# Antibody variants against archaeal translation initiation factor 5A

The target is translation initiation factor 5A from Archaea: MEKLFNSAKELKDGKYILIDDIPCRVVGIDTSKPGKHGAAKMRVTAIGVFDGQKKQWLGPSDQDVEVPIIDRGNAQIVSMNGNVAQLMDTTTFETFELTVPEEMLANAAPGKEVELLSAMGKKAIVRVR

The starting Fv, with heavy (HC) and light (LC) chains each numbered sequentially: VH: QVQLQESGPGLVKPSETLSLTCTVSGFSSSEDEWHWVRQAPGKGLEWLGVINGKGNTTYNTPFTSRLTISVDTSKNQFSLKLSSVTAADTAVYYCARDLMGIPIHWGQGTLVTVSS VL: EIVLTQSPDFQSVTPKEKVTITCRASQSVGYNLHWYQQKPDQSPKLLIKHAEFLDSGIPSRFSGSGSGTDFTLTINSLEAEDAATYYCQQSDGGMTTFGQGTKLEIK

Structure prediction before any mutation:
């Protein structure tokens, strides 16, 4: 199961939403006053977890939105080749490569642990420890 | 609504260890993360480090040899120890709750003075 | 290490004027740049998160813009209560840094 449904009004900063099947993390919510008989209208701004792009969702607060199932893990950086980290999962010991986001490169070095986020069949580094 | 309160001795002698506790009250999750930040009198904010509910820490680079942050989830507390203090460590010390890397809910701060 | 450099360090301002404060990161932080206000003897107060989003309860005269390395905090029509020190903060890769601060005083 890769996703769930939730009411848009339950979204908050830091929660996750799918926008066009892309997992995003909410960074801002603007809500307008409801009409006489309608639900409040929401503009949800989020940042794609894997592409770093700003995305928006617009709709009524009582509308269902898709929420990705988030799986978190940890890996150790074995080596760096430019912006690509060779990683070893600390639980399964499987090895794999991921690109280190530009904003994290200064802290990425062999021996450091990284936090991983998996959603919708994709995996990314979300923190270097 | 989460409330944070720093506590500990207000006066510490040079070369000794500064020790503070942050008590979290109200609703909180064991998966939350918690910052320590300090501010010397008349100076700017200086981030010390962060800890999660599993005890994983990240320390600001200048403090890696002297700083220990720990958590006691059974008491809803996290603590700071800074060894080998000097007058330069005199500051107001704040604890804060994390949201996406942002210290968003701050304690009121506690002044620690390092003096003979 | 990511260094945040604010400009100016100090500004004496007249009420009703527009005030602009900048923050430059030594390398890209994407949108992970946040602004705080701190009045004397108080804890810092979050104003703007993720470069442009006002925190709950913050007056609309505050706005933020930017991405990557160059960020701006704007106060449109300064009020006397806005006299304070302002800090930018980044949160990237598990490391947090603050800018050195910008002090605003009322003329």
């Amino acid at each position: 199961m890769e996703k769930l449904f939730n009411s848009a009004k339950e979204l908050k900063d830091g929660k996750y939403i799918l926008i066009d099947d892309i997992p995003c993390r909410v960074v801002g919510i603007d809500t307008s006053k409801p009409g006489k008989h309608g639900a409040a209208k929401m503009r949800v701004t989020a940042i794609g977890v894997f592409d770093g792009q700003k995305k928006q969702w617009l709709g009524p607060s009582d509308q269902d939105v898709e929420v990705p199932i988030i799986d978190r893990g940890n890996a150790q950086i074995v080596s760096m080749n430019g912006n690509v980290a060779q990683l070893m999962d600390t639980t399964t010991f499987e090895t794999f490569e991921l690109t280190v986001p530009e904003e994290m490169l200064a802290n990425a070095a062999p021996g450091k642990e990284v936090e991983l986020l998996s959603a919708m069949g994709k995996k990314a580094i979300v923190r270097v420890r | 609504q989460v409330q944070l309160q720093e506590s500990g001795p207000g006066l510490v002698k040079p070369s000794e260890t500064l020790s503070l506790t942050c008590t979290v009250s109200g609703f909180s999750s064991s998966e939350d993360e918690w910052h320590w930040v300090r501010q010397a009198p008349g100076k700017g904010l200086e981030w010390l480090g962060v800890i999660n509910g599993k005890g994983n820490t990240t320390y600001n680079t200048p403090f890696t040899s002297r700083l220990t942050i720990s958590v006691d989830t059974s008491k809803n507390q996290f603590s700071l120890k800074l060894s080998s203090v000097t007058a330069a460590d005199t500051a107001v010390y704040y604890c804060a709750r994390d949201l996406m890397g942002i210290p968003i809910h701050w304690g009121q701060g506690t002044l620690v003075t390092v003096s003979s | 290490e990511i260094v945040l450099t604010q400009s100016p360090d100090f500004q004496s301002v007249t009420p009703k004027e527009k005030v602009t404060i900048t923050c430059r990161a030594s390398q890209s932080v994407g949108y992970n740049l946040h602004w705080y206000q701190q009045k004397p003897d108080q804890s810092p107060k979050l104003l703007i998160k993720h470069a442009e989003f006002l925190d709950s309860g913050i007056p609309s005269r505050f706005s933020g813009s930017g991405s990557g390395t160059d960020f701006t905090l704007t106060i449109n029509s300064l009020e006397a209560e806005d006299a304070a020190t302002y800090y930018c903060q980044q949160s990237d890769g598990g490391m947090t840094t603050f800018g050195q601060g910008t002090k605003l005083e009322i003329k």

All structures and binding outcomes here are computed predictions, not laboratory measurements.

1. We look first at HC M100D, which is predicted to reduce binding. In the starting design, our first template, this CDR-H3 methionine lies against target D13, G14 and R25. With aspartate, the model finds no reliable binding pose. The shorter side chain probably gives up packing while bringing a negative charge near target D13.

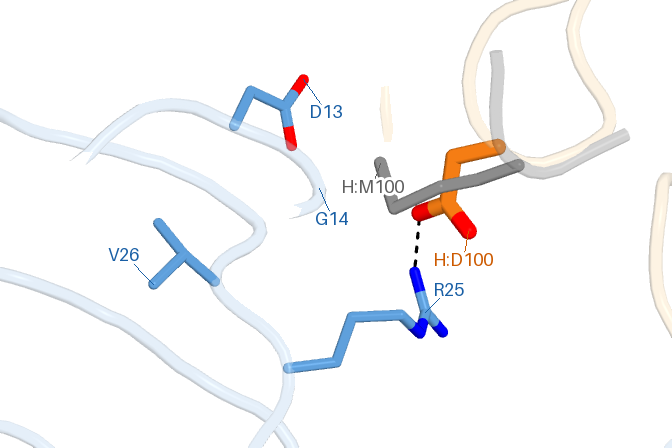
HC M100D is shown with target D13, G14, R25 and V26, with the old side chain in gray, the new one in orange and the target residues in blue. Here and below, any dashes link polar atoms that lie close in one sampled model; only those that persist from model to model count as bonds in the text.

2. LC F53N seems to diminish predicted affinity. The CDR-L2 phenylalanine covers V27, G28 and T45 on the target's strands, and the mutant cannot be placed with confidence. A small polar amide is likely a poor substitute for a broad ring on this largely nonpolar patch.

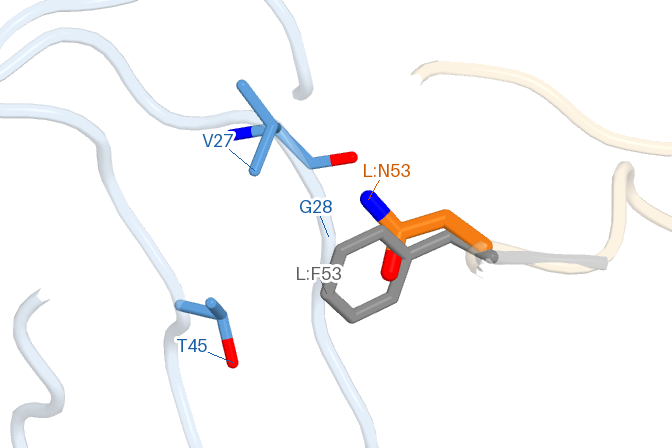
LC F53N is laid onto the template's pose beside target V27, G28 and T45.

3. Modelling LC D92L against the target places it far above the template. The CDR-L3 aspartate presses against E103 in a target helix, putting two negative charges together. Leucine keeps the contact without the charge, so relief of repulsion is the likely benefit. Elsewhere, HC T58 gains a contact with target R127. This design becomes the template.

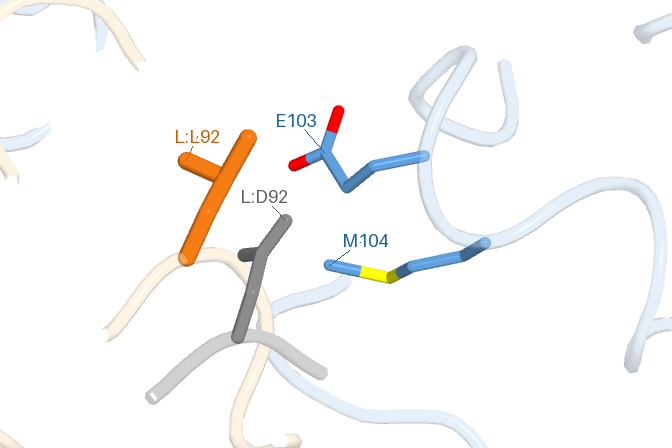
LC D92L is shown with target E103 and M104.

4. Carrying LC G94P, the binder is expected to attach much less firmly. This CDR-L3 glycine only grazes target V126 and R127, yet proline leaves the design without a dependable pose. Glycine allows backbone angles that proline's ring forbids, and the loop may need them.

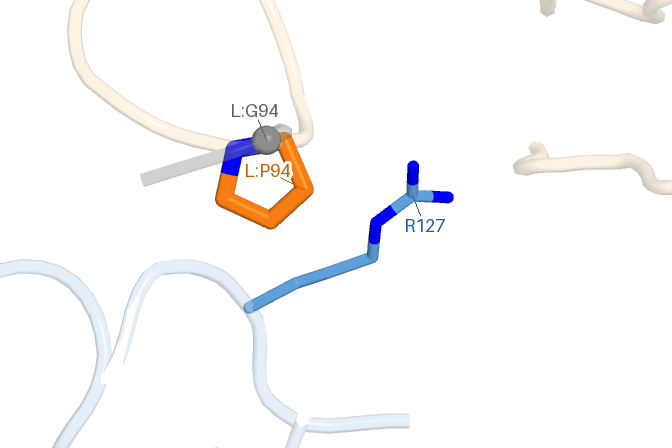
LC G94P appears beside target R127.

5. Next comes LC G94Q, and the prediction is a large loss of binding. The glycine's light contact with target V126 and R127 again gives way to an uncertain pose. Since flexible glutamine also fares badly, rigidity alone is an unlikely explanation. The position may need glycine's backbone freedom, or it may lack room for a side chain.

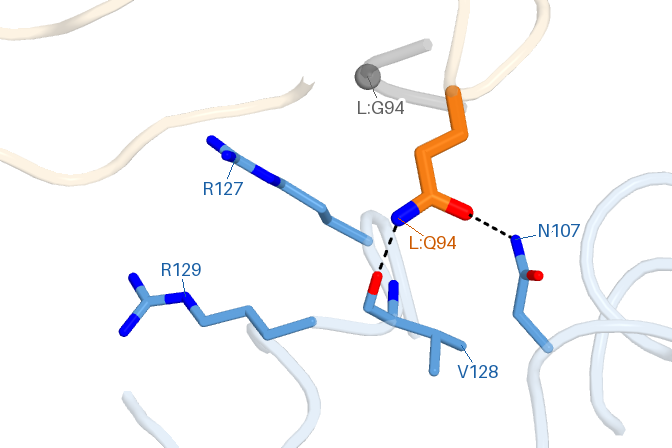
LC G94Q is drawn with target N107, R127, V128 and R129.

6. LC G93Y appears to lower computed affinity. This CDR-L3 glycine brushes target E103, M104, V126 and R127, whereas tyrosine settles against target P101 and M104. The added packing does not explain the loss, though fitting a large ring here may strain the loop.

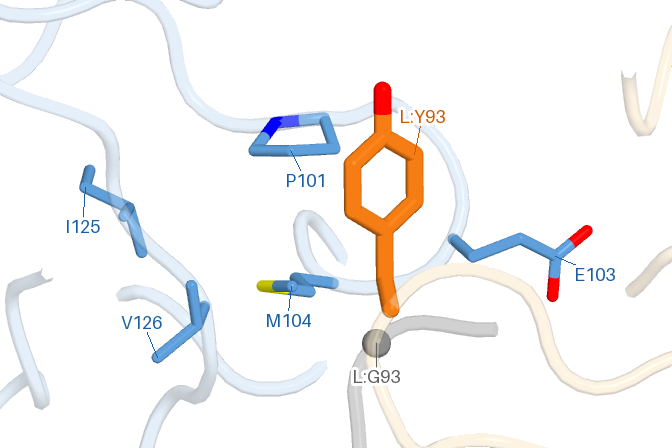
LC G93Y is shown among target P101, E103, M104, I125 and V126.

7. The prediction for HC L99I puts it far below the template. The CDR-H3 leucine rests on target D13, while the isoleucine design has no convincing pose. The two residues are equal in size, but isoleucine branches closer to the backbone, which may disturb the loop's shape.

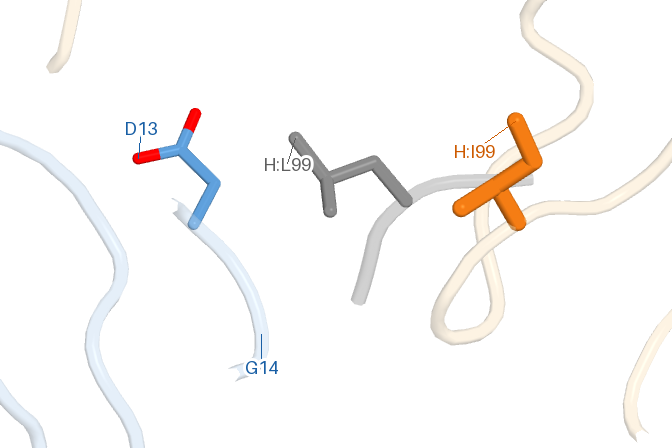
HC L99I appears with target D13 and G14.

8. With HC E33D, the binder is predicted to hold the target far more weakly. The CDR-H1 glutamate forms a salt bridge with target R127, despite lying near the like charge of target E115. Aspartate makes no stable target contact, and HC T58 also loses its contact with target R127. The charge is unchanged, so a side chain one carbon shorter probably cannot reach.

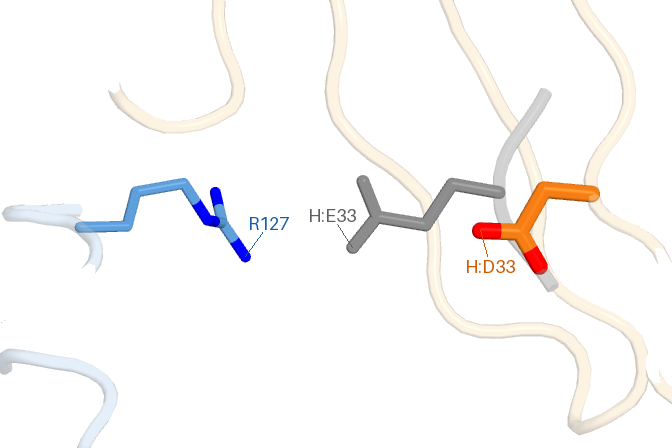
HC E33D is drawn beside target R127.

9. For HC L99P, the predicted call is reduced binding. Where leucine leans on target D13, proline only skims target R25. Two other contacts disappear: HC T58 with target R127, and HC M100 with target R25. These losses suggest that proline alters CDR-H3 enough to shift other parts of the interface.

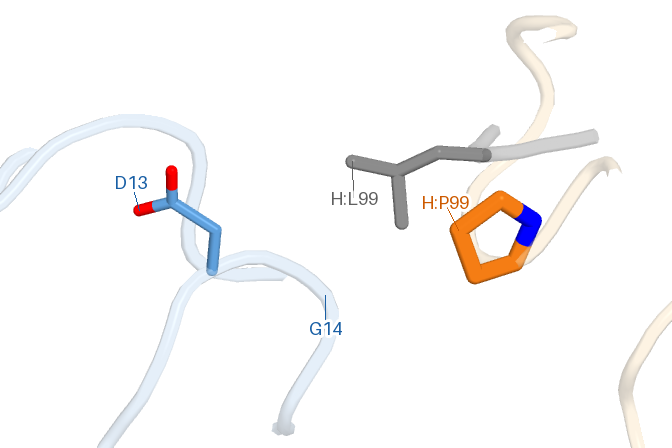
HC L99P is shown with target D13 and G14.

10. HC L99F seems to enhance modelled affinity. Phenylalanine keeps leucine's contact with target D13 and extends it to target G14. A glycine leaves the backbone exposed, and a flat ring plausibly covers it well. Like leucine, phenylalanine also avoids the backbone restrictions of isoleucine and proline. The mutation joins LC D92L in the template.

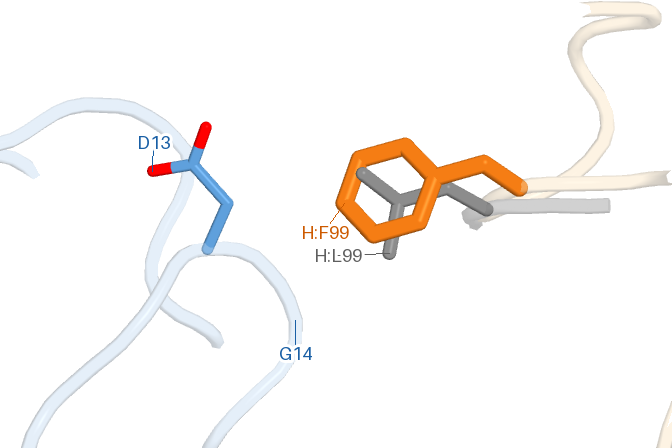
HC L99F is shown with target D13 and G14.

11. Modelled against the target, HC M100S falls below the template. Methionine now packs against target G14 and R25. Serine touches both and adds a hydrogen bond to the backbone of target G14, but the binder adopts a different pose. Together with the aspartate result, this suggests that a long nonpolar side chain seats the loop better than a short polar one.

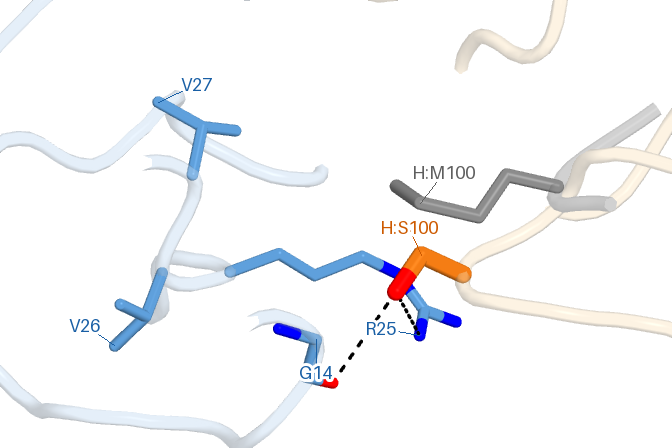
HC M100S appears with target G14, R25, V26 and V27.

12. A binder carrying LC G93N is expected to attach less firmly. In place of glycine's glancing contacts, asparagine hydrogen-bonds to target E103 and packs against both it and target M104. As with tyrosine, the contacts alone do not account for the loss. Both results would fit a loop whose shape depends on glycine.

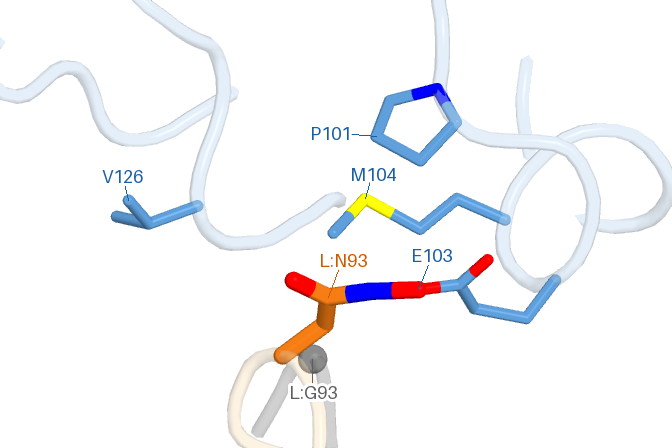
LC G93N is drawn with target P101, E103, M104 and V126.

13. We turn to HC N56Q, which is predicted to enhance binding. In the template, this CDR-H2 asparagine lies against target R129. Glutamine retains that packing and adds a hydrogen bond to target N74, probably because its amide reaches one carbon farther. The backbone hydrogen bond between HC T57 and target R129 is lost, apparently an acceptable trade. The template now carries this mutation too.

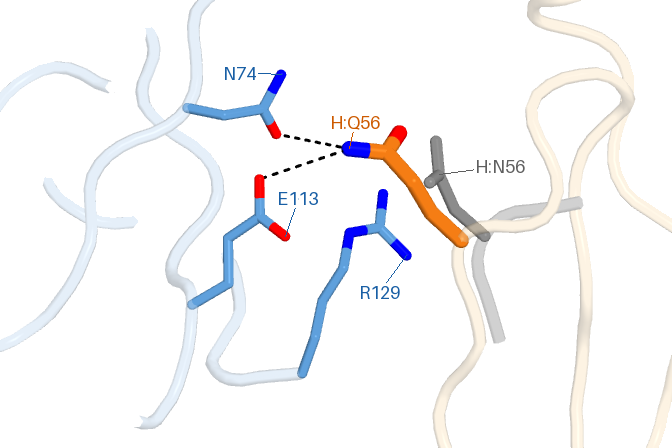
HC N56Q is shown with target N74, E113 and R129.

14. HC V50Y appears to cut predicted affinity sharply. The CDR-H2 valine hardly reaches target R127, while tyrosine packs against it and forms a hydrogen bond. Meanwhile, HC Q56 loses its hydrogen bond to target N74, and HC E33 is no longer close to target E115. The bulky ring may displace its neighbors, at a cost that outweighs the new contacts and any eased repulsion.

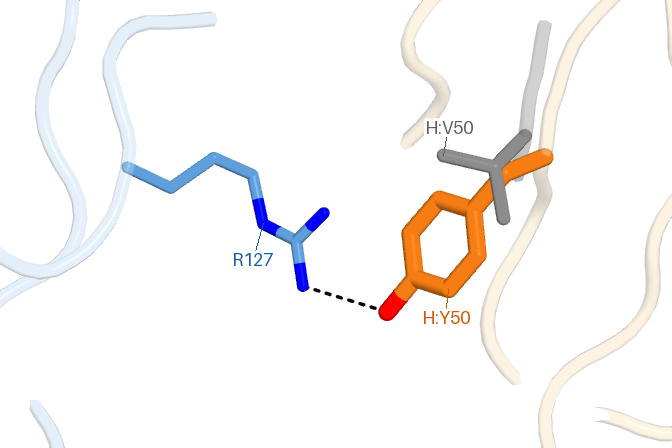
HC V50Y appears beside target R127.

15. The calculation ranks HC E33K far below the template. Glutamate pairs with target R127, whereas lysine yields no trustworthy pose. A positive charge might suit nearby target E115, but it cannot form the salt bridge and would likely repel the arginine. Taken with the aspartate result, this points to a need for both negative charge and reach.

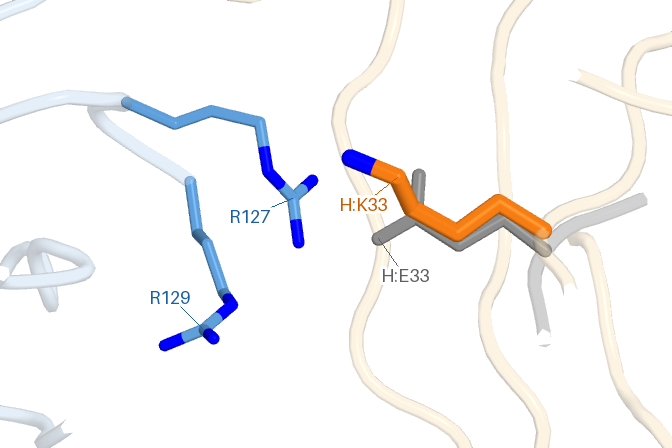
HC E33K is drawn with target R127 and R129.

16. Carrying HC T58E, the binder is predicted to attach far less firmly. The CDR-H2 threonine rests against target R127, and with glutamate the model cannot settle on a pose. An acid beside arginine looks attractive, but HC E33 already pairs with that residue. A second acid may crowd the site or repel the first. The template keeps threonine.

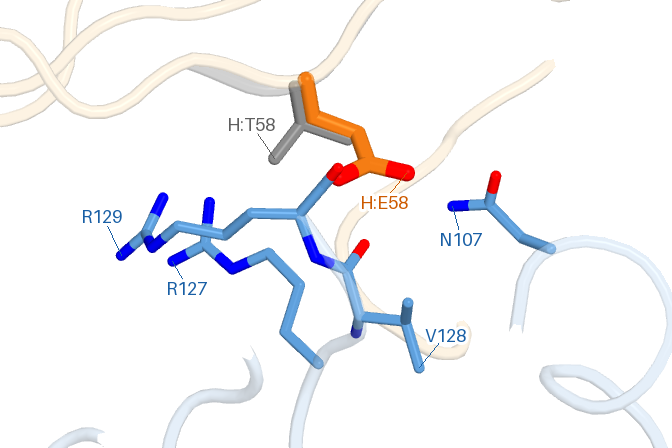
HC T58E is laid onto the template's pose beside target N107, R127, V128 and R129.

The best design of the series combines HC N56Q/L99F with LC D92L. Its interface is modelled with confidence, and its predicted binding is far better than that of the starting design.

Its sequence is: VH: QVQLQESGPGLVKPSETLSLTCTVSGFSSSEDEWHWVRQAPGKGLEWLGVINGKGQTTYNTPFTSRLTISVDTSKNQFSLKLSSVTAADTAVYYCARDFMGIPIHWGQGTLVTVSS VL: EIVLTQSPDFQSVTPKEKVTITCRASQSVGYNLHWYQQKPDQSPKLLIKHAEFLDSGIPSRFSGSGSGTDFTLTINSLEAEDAATYYCQQSLGGMTTFGQGTKLEIK

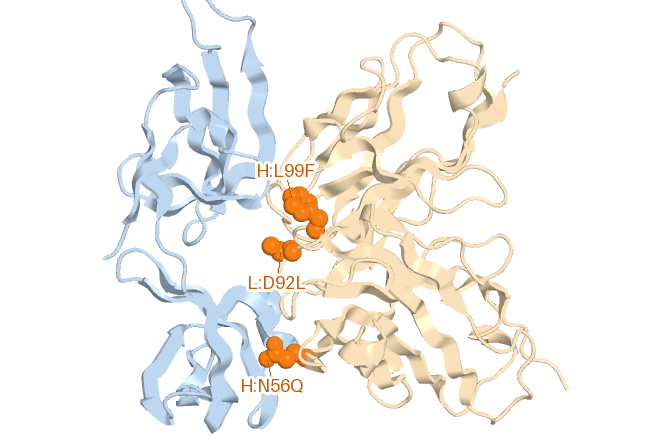
The whole final complex is shown with the target in pale blue, the binder in pale orange and the side chains that differ from the start as orange spheres.

For this target, the predictions favor nonpolar packing combined with well-placed polar groups. Over target D13, G14 and R25, they prefer an aromatic ring at HC position 99 and a long nonpolar side chain, methionine, at HC position 100. They also prefer the ring of LC F53 over target V27, G28 and T45. Beside target E103, leucine in place of an acid at LC position 92 gives the largest predicted gain.

Around target R127, the favored arrangement is a salt bridge from HC E33, with compact residues at HC V50 and T58. Nearby, the longer amide of HC Q56 reaches target N74. The final model also retains salt bridges from LC K49 to target D13 and from LC E52 to target K54, while LC Y31 lies against target I47 and K54, and LC H50 against target V27. No mutation tests those LC positions.

The predictions argue against replacing the glycines at LC positions 93 and 94, restricting the backbone at HC position 99, or putting short polar residues at HC position 100 or LC position 53. They also disfavor shortening HC E33, reversing its charge, or adding bulk or another acid beside target R127. An extra contact or hydrogen bond seems to help only when the surrounding interface can accommodate it.